The target is a bacterial bAvd-like domain-containing protein.

Target sequence: MSLDKLQVYTKTSDYMCWLFPITTAFPKAQRFVLAQRIENTVLSIIECIIESNASRQKVPLIRQALTKLEVLQVLMRFAKDQRFVSLKQYEISSQRLAEIGRLLGGWMRQARQHESRSNPHAQSKPLGGQFGNPG

Starting nanobody, numbered sequentially along its chain: QVQLVETGGGLVQAGGSLRLSCAASGNILRIFMAGWFRQAPGKQRELVAAINIVGSVYYADSVKGRFTISRDNTKGSVYLQMNSLKPEDTAVYYCAAWVRLSRGGFQLYWGRGTQVTVSS

Backbone model:
């Protein structure tokens, strides 16, 4: 699929564009420590998304992106606690990252379903699902 | 070694136009995000415009409708078309980019800047 039509890609790229002026405004000492970590984490998520789009085995790469997203949420909370971002900026970030997380989760479910349908004629309807049954 | 080089600055009358170019050299796979910052004497550096890898753009309010950022992914170049220039646009303009290195990783690079002077 073309990257410009992949919603999780465009939303993550737009998040980075929104983030760019915020981390650049961090105090100089914190730009080389916290700002760089935040920026590199977002770039790593974007890279995982690009690789997943080009891969037949998407689930491990999407899982990597989800793990990095959790790290990013922690880093943004720390930036808010240290007052390098405002409460309003933190709320916007949380809303955007939550949307990205939902898109990654949906993509992973879709990728798992595609891998399990290697043969349409197979009687591969397994017993209850992992997510819906253990309740 | 990766370097960003700005060109296109200069002196222009108010109402005039300039086009800034930012060329990346060295061992680069891809610019993931790039932007133009400016700094006037005695002021803090500010983001003017940015463009991400899918072409989505951001503009500072002070330049919306007058400036246009664009990129050429084939050449690894980033451009800033500046129209209807005002004396308050006078500053050193810096290109900045997050760049994917050929040997792996991401690195933020800054250009050395190009002077833009808008006379009244």
């Amino acid at each position: 699929m073309s990257l410009d039509k992949l919603q999780v890609y465009t939303k993550t790229s737009d998040y980075m564009c929104w983030l760019f002026p915020i981390t650049t405004a961090f105090p100089k000492a914190q730009r080389f420590v916290l700002a760089q970590r935040i920026e590199n984490t977002v770039l790593s998520i974007i890279e995982c998304i690009i690789e997943s789009n080009a891969s037949r085995q998407k689930v491990p790469l999407i899982r990597q992106a989800l793990t990095k997203l959790e790290v990013l949420q922690v880093l943004m909370r720390f930036a808010k606690d240290q007052r390098f971002v405002s409460l309003k900026q933190y709320e916007i970030s949380s809303q955007r990252l939550a949307e990205i997380g939902r898109l990654l989760g949906g993509w992973m479910r879709q990728a798992r379903q595609h891998e399990s349908r290697s043969n349409p004629h197979a009687q591969s309807k397994p017993l209850g699902g992992q997510f819906g049954n253990p309740g | 070694q990766v370097q960003l080089v700005e060109t296109g600055g200069g002196l222009v009358q108010a109402g005039g136009s300039l086009r800034l170019s930012c060329a990346a050299s060295g061992n680069i796979l891809r610019i993931f995000m790039a932007g133009w910052f400016r700094q006037a004497p005695g002021k803090q550096r500010e983001l003017v415009a940015a463009i991400n890898i899918v072409g989505s753009v951001y503009y500072a309010d002070s330049v919306k409708g007058r400036f246009t950022i664009s990129r050429d992914n084939t050449k690894g170049s980033v451009y800033l078309q500046m129209n209807s220039l005002k004396p308050e646009d006078t500053a050193v303009y810096y290109c900045a980019a997050w760049v994917r290195l050929s040997r792996g990783g991401f690195q933020l690079y800054w250009g050395r800047g190009t002077q833009v002077t808008v006379s009244s």

Every structure and binding outcome described here comes from computation, not from experiment.

The first mutant carries G105N in CDR3, and predicted binding is much stronger. The glycine has no steady contact, and the asparagine only brushes target N40. However, the pose shifts: binder N52 gains a hydrogen bond to target Y9, binder Y58 meets target C17, and binder R103 forms a salt bridge with target E51, although binder M33 loses C17. The benefit probably comes from this repositioning. The mutant becomes the baseline.

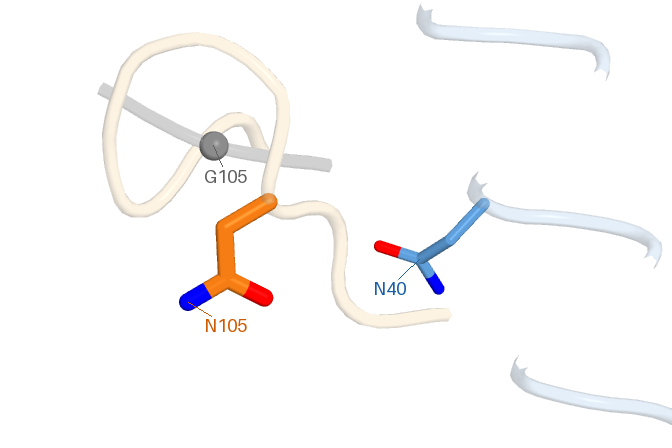
G105N beside target N40, with the old side chain in gray, the new one in orange and target residues in blue. Only one of the repeated predictions is pictured each time, with dashes for its possible hydrogen bonds; the description keeps to bonds found in a majority of the models.

With M33F+V57T, predicted affinity rises. In CDR1, M33 rests against target M16 alone, whereas phenylalanine also reaches C17, F20 and L43, a mostly nonpolar helical surface well suited to an aromatic ring. CDR2 position 57 makes no steady contact either way. F33 is the likelier contributor, though the swaps are not separated, and both enter the baseline.

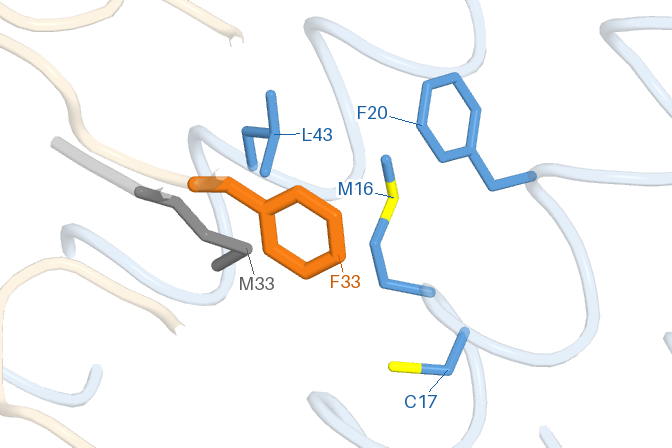
M33F with target M16, C17, F20 and L43.

F32L+F33I+A96V is predicted to be severely damaging. In CDR1, F32 spans target L43, I46, E47 and I50, but leucine keeps only L43, and isoleucine at 33 keeps only target M16. CDR3 position 96 touches target F20 before and after. The smaller side chains seem unable to cover what the rings do, and the baseline stands.

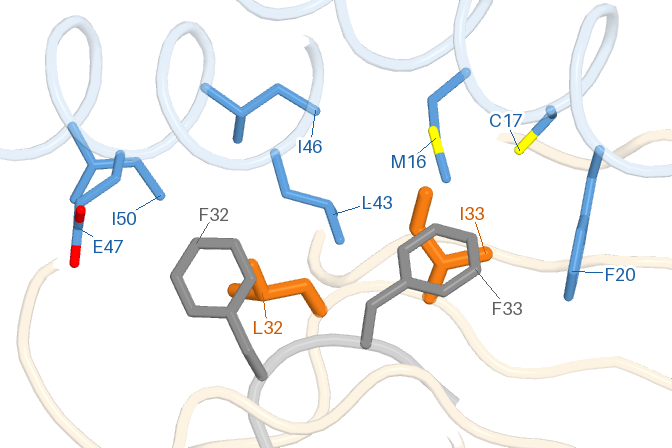
F33I and F32L with target M16, C17, F20, L43, I46, E47 and I50.

F32Y alone is expected to hurt. Tyrosine touches the same target residues as phenylalanine, but elsewhere binder F37 loses target P21, and binder S56 loses target Y9 as V54 gains it. The added hydroxyl may sit poorly on this largely hydrophobic patch and nudge the binder aside. F32 stays.

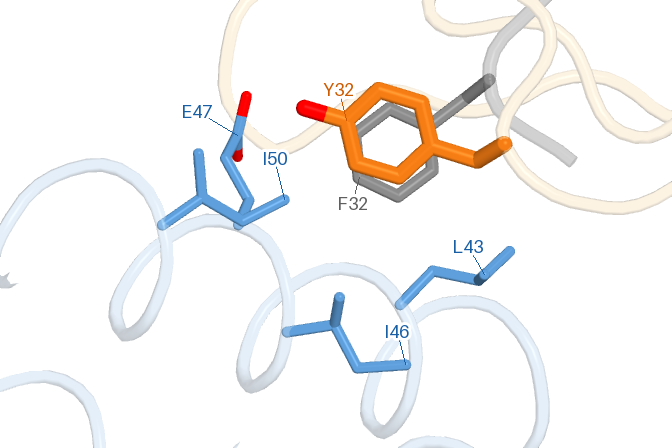
F32Y with target L43, I46, E47 and I50.

Predicted binding is weaker with R103S. This CDR3 arginine forms a salt bridge with target E51 and a hydrogen bond to Q64, while the short, uncharged serine holds no steady contact. The neighboring binder G104 also loses its backbone hydrogen bond to target S44, suggesting that the loop loosens. Arginine is retained.

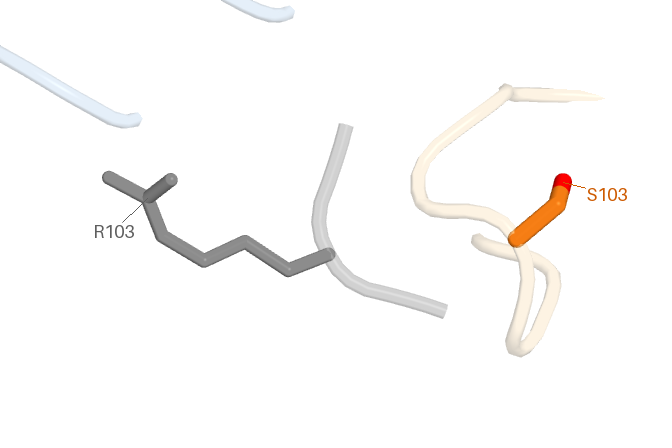
R103S, with the old binder laid onto the new pose and no target residue near enough to draw.

For F32N+G104V, predicted affinity falls sharply. The mutant cannot be placed reliably on the target, so its contacts are unknown. It trades a hydrophobic ring for a small polar group and adds a branched side chain where the CDR3 backbone bonds to target S44 and E47. Either could be responsible, and neither is kept.

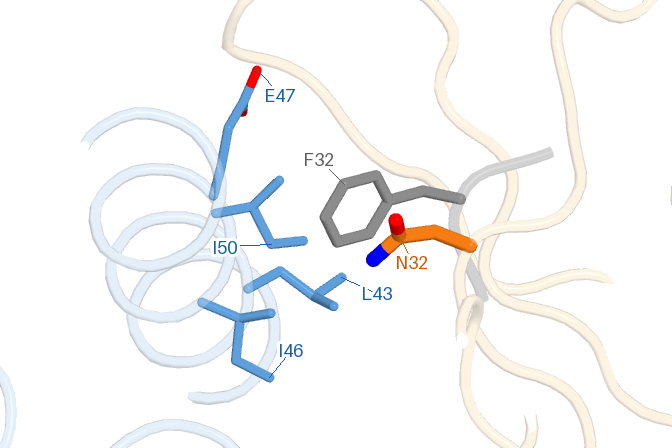
F32N with target L43, I46, E47 and I50.

G104S is predicted to be damaging. Serine preserves the backbone hydrogen bond to target E47 and adds a side-chain bond to it, but the bond to target S44 disappears. Binder R103 also lies less snugly against target E51. Glycine may be what lets this loop hug the helix, and it remains in the baseline.

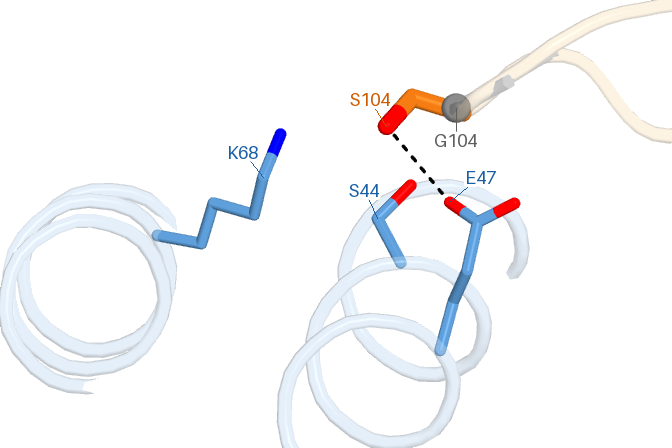
G104S with target S44, E47 and K68.

Combining F32Y+F33L+Q107E makes predicted binding much weaker. Y32 misses target I46, and L33 gives up target C17 and L43. In CDR3, Q107 grazes target Q36, whereas glutamate finds no steady partner. Thinner hydrophobic coverage is a plausible cause, although the blame cannot be divided. All are discarded.

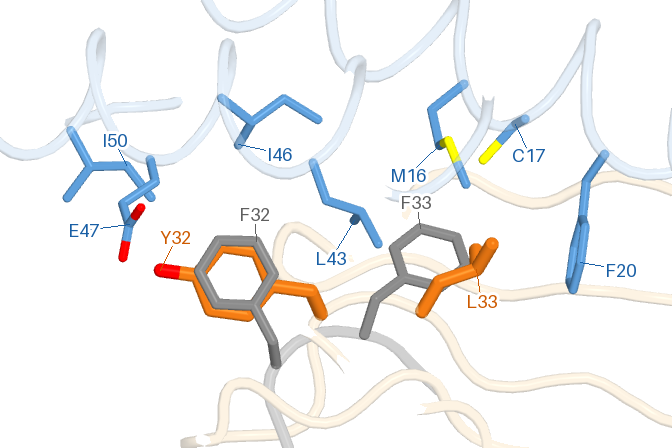
F32Y and F33L with target M16, C17, F20, L43, I46, E47 and I50.

A50W+S56G, both in CDR2, is expected to hurt badly. Binder A50 lightly touches target C17; tryptophan instead leans on target F20, while binder F33 and A96 lose that residue, which suggests crowding. Glycine at 56 also forfeits serine's hydrogen bond to target Y9 and most of its contact there. The baseline is unchanged.

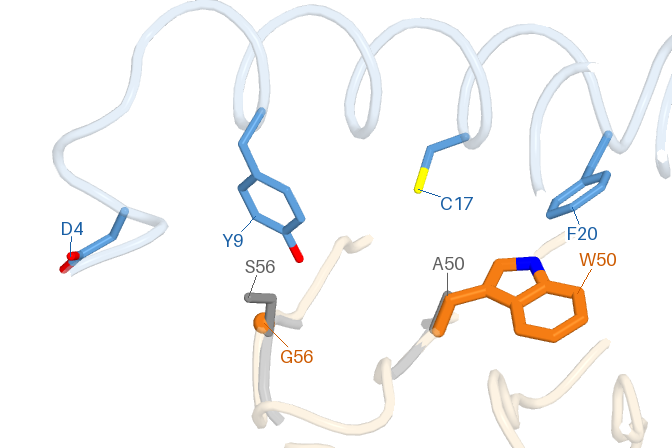
A50W and S56G with target D4, Y9, C17 and F20.

Predicted affinity drops steeply with F32I+S56T+G104N. Each new residue only skims its site: binder I32 at target L43, T56 at target Y9, and N104 at target S44 and E47. The ring's broad contact and the hydrogen bonds from 56 and 104 are all gone. No single swap can be blamed, and none is adopted.

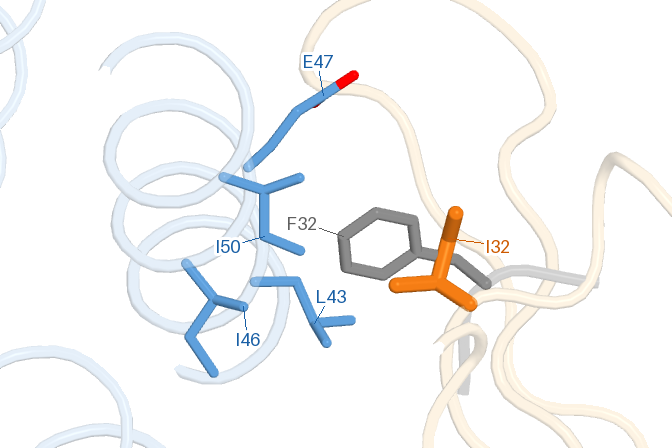
F32I with target L43, I46, E47 and I50.

L29R+Y58W+W98Y is predicted to be advantageous. In CDR3, tyrosine at 98 gives up tryptophan's contacts with target M16 and Q36, but keeps F20, E39 and L43 and adds a hydrogen bond to E39. A ring with a polar tip suits this border between hydrophobic and acidic surface. CDR2 position 58 still meets target C17, and CDR1 position 29 still has no steady contact. Elsewhere, binder F37 gains target T24 and binder L108 gains target Q36. The credit belongs to the set, which joins the baseline.

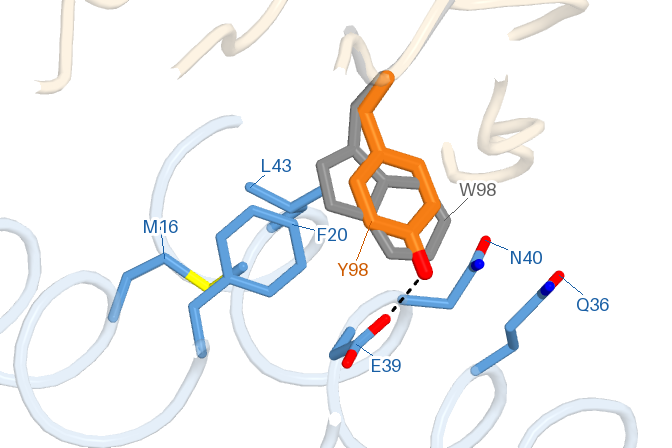
W98Y with target M16, F20, Q36, E39, N40 and L43.

S56F is predicted to be tolerated, with essentially no change. Serine's hydrogen bond to target Y9 is lost, but phenylalanine spreads over target Y9, S13, D14 and C17. The wider contact may offset the missing bond. With no clear gain, the baseline keeps serine.

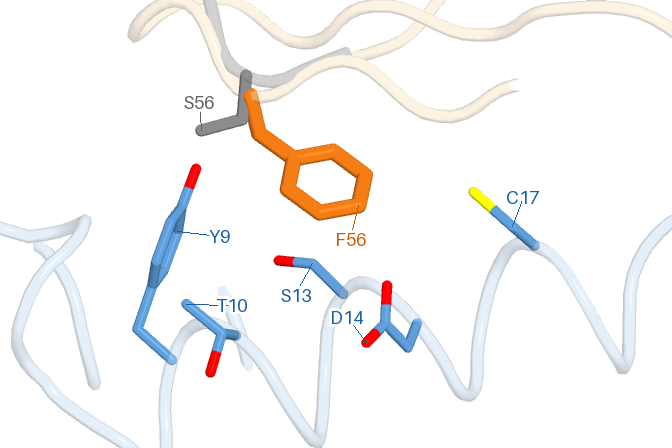
S56F with target Y9, T10, S13, D14 and C17.

Y98H+R103P leaves predicted binding about the same. Histidine preserves the hydrogen bond to target E39 and contact with F20 and L43. Proline only grazes target E47, abandoning arginine's bonds to E51 and Q64. The contacts do not explain why this costs so little when R103S is expected to hurt; perhaps proline compensates by stiffening the loop. The swaps are not carried forward.

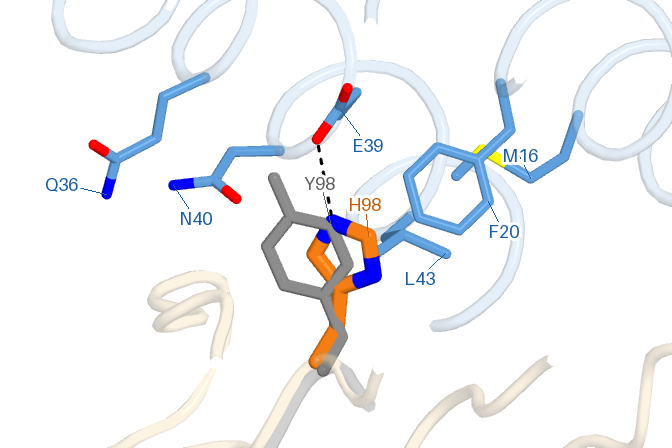
Y98H with target M16, F20, Q36, E39, N40 and L43.

With F33L alone, predicted affinity falls. Leucine still reaches target M16, F20 and L43 but misses C17, and binder A96 loses target F20. Hydrophobic character alone seems insufficient here without the breadth of a ring, so F33 stays.

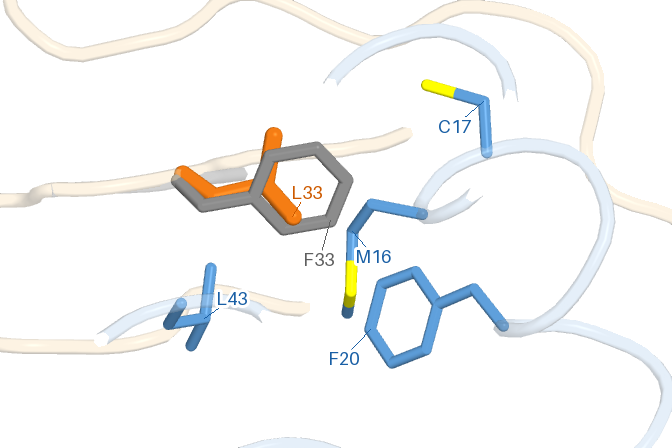
F33L with target M16, C17, F20 and L43.

F33V makes predicted binding far weaker. Valine retains only a faint touch on target L43, while binder F37, S56 and A96 lose contacts with target P21, Y9 and F20, respectively. Together with the leucine result, this suggests that the less of the site residue 33 fills, the worse the surrounding interface fits. The baseline holds.

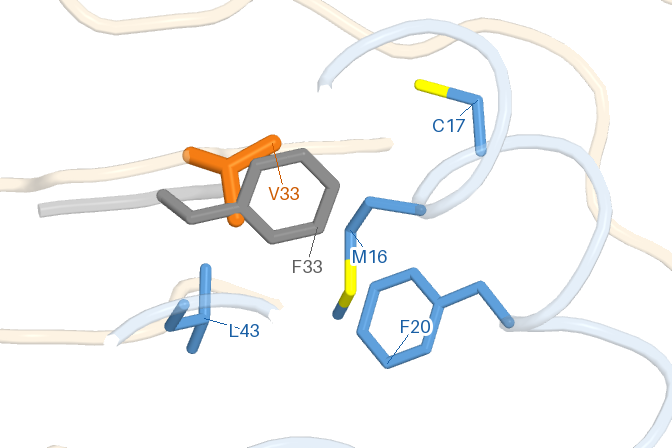
F33V with target M16, C17, F20 and L43.

The CDR2 swap I53L is expected to hurt. Isoleucine makes only glancing contact with target I50, and leucine makes no steady contact. More telling may be that binder S56 loses its hold on target Y9, hydrogen bond included. The branching of isoleucine could help shape CDR2, and it is retained.

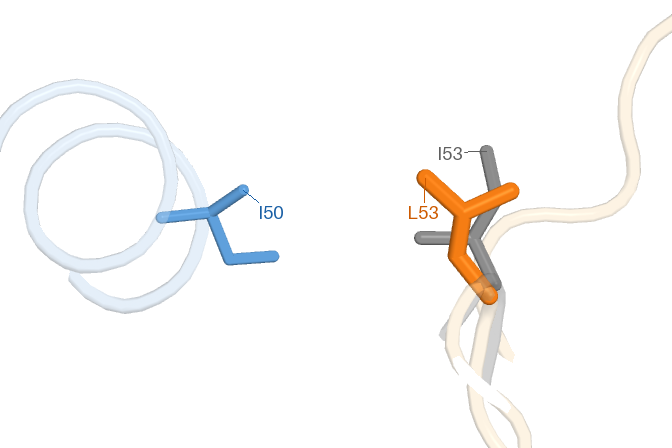
I53L beside target I50.

R103Y+L108H is predicted to be highly damaging. Tyrosine lies against target E47 and E51 and hydrogen-bonds to E51, but lacks the salt bridge and the bond to Q64. In CDR3, histidine at 108 loses leucine's contact with target Q36 and just brushes E39. Binder F37 also loses target F20 and T24, so the disturbance appears to spread to the framework. Both swaps are dropped.

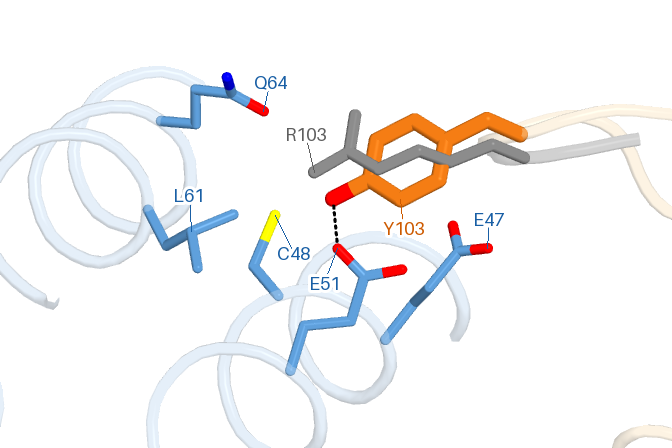
R103Y with target E47, C48, E51, L61 and Q64.

Predicted affinity falls a long way with Y98S+R103H+N105H. Serine at 98 loses target F20 and E39 and scarcely reaches L43. H103 hydrogen-bonds to target E51 without a salt bridge, and position 105 still only skims target N40. Losing the ring at 98 is a plausible cause, but it is not isolated. The baseline stands.

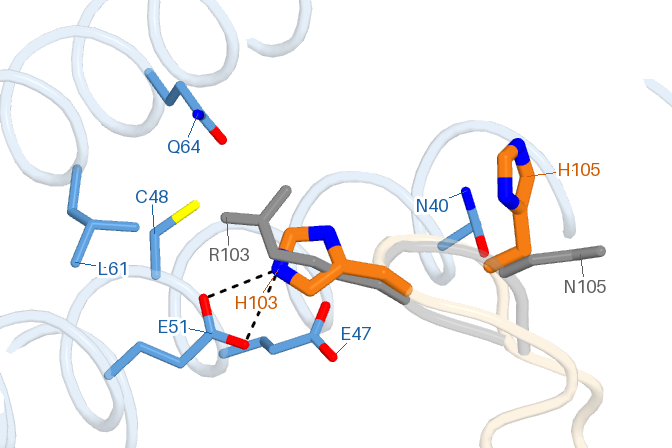
R103H and N105H with target N40, E47, C48, E51, L61 and Q64.

The best design overall carries L29R+M33F+V57T+Y58W+W98Y+G105N. Its predicted binding is much stronger than that of the starting nanobody, and its interface is modelled with confidence.

Final sequence: QVQLVETGGGLVQAGGSLRLSCAASGNIRRIFFAGWFRQAPGKQRELVAAINIVGSTWYADSVKGRFTISRDNTKGSVYLQMNSLKPEDTAVYYCAAYVRLSRGNFQLYWGRGTQVTVSS

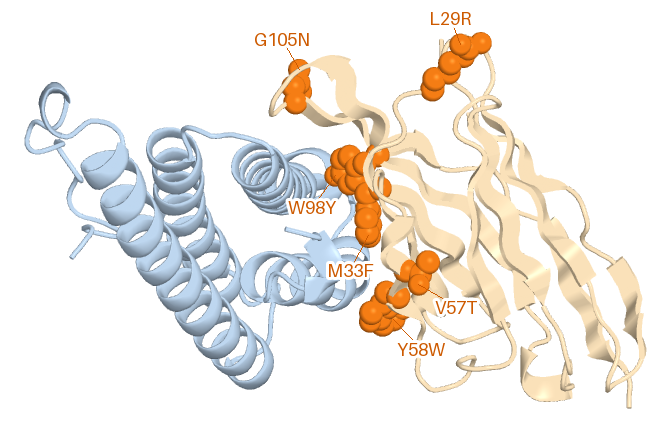
The whole final complex, with the target in pale blue, the binder in pale orange and side chains that differ from the start as orange spheres.

Against this target, the predictions favor aromatic coverage of the hydrophobic helical face. Binder F33 covers target M16, C17, F20 and L43, and binder F32 covers target L43, I46 and E47. Binder position 98 appears to suit a ring that can also hydrogen-bond to target E39, such as tyrosine or histidine. Binder W58, F106 and framework residues F37, L47 and W110 extend the contact, though none is tested alone.

Around that core, the predictions favor polar partners: binder R100 and R103 for target E47 and E51, glycine at binder 104 for backbone bonds to target S44 and E47, and binder N52 and S56 for target Y9. Asparagine at binder 105 and isoleucine at 53 seem to help indirectly. There is some latitude, since phenylalanine at 56 is predicted to be tolerated, as is proline at 103 alongside H98.

The predictions argue against smaller side chains at binder 33, a hydroxyl on the ring at 32, leucine at 53, and serine at 103 or 104. On the weaker evidence of combined swaps, they also disfavor removing the ring at 32 or 98 and adding bulk at 50.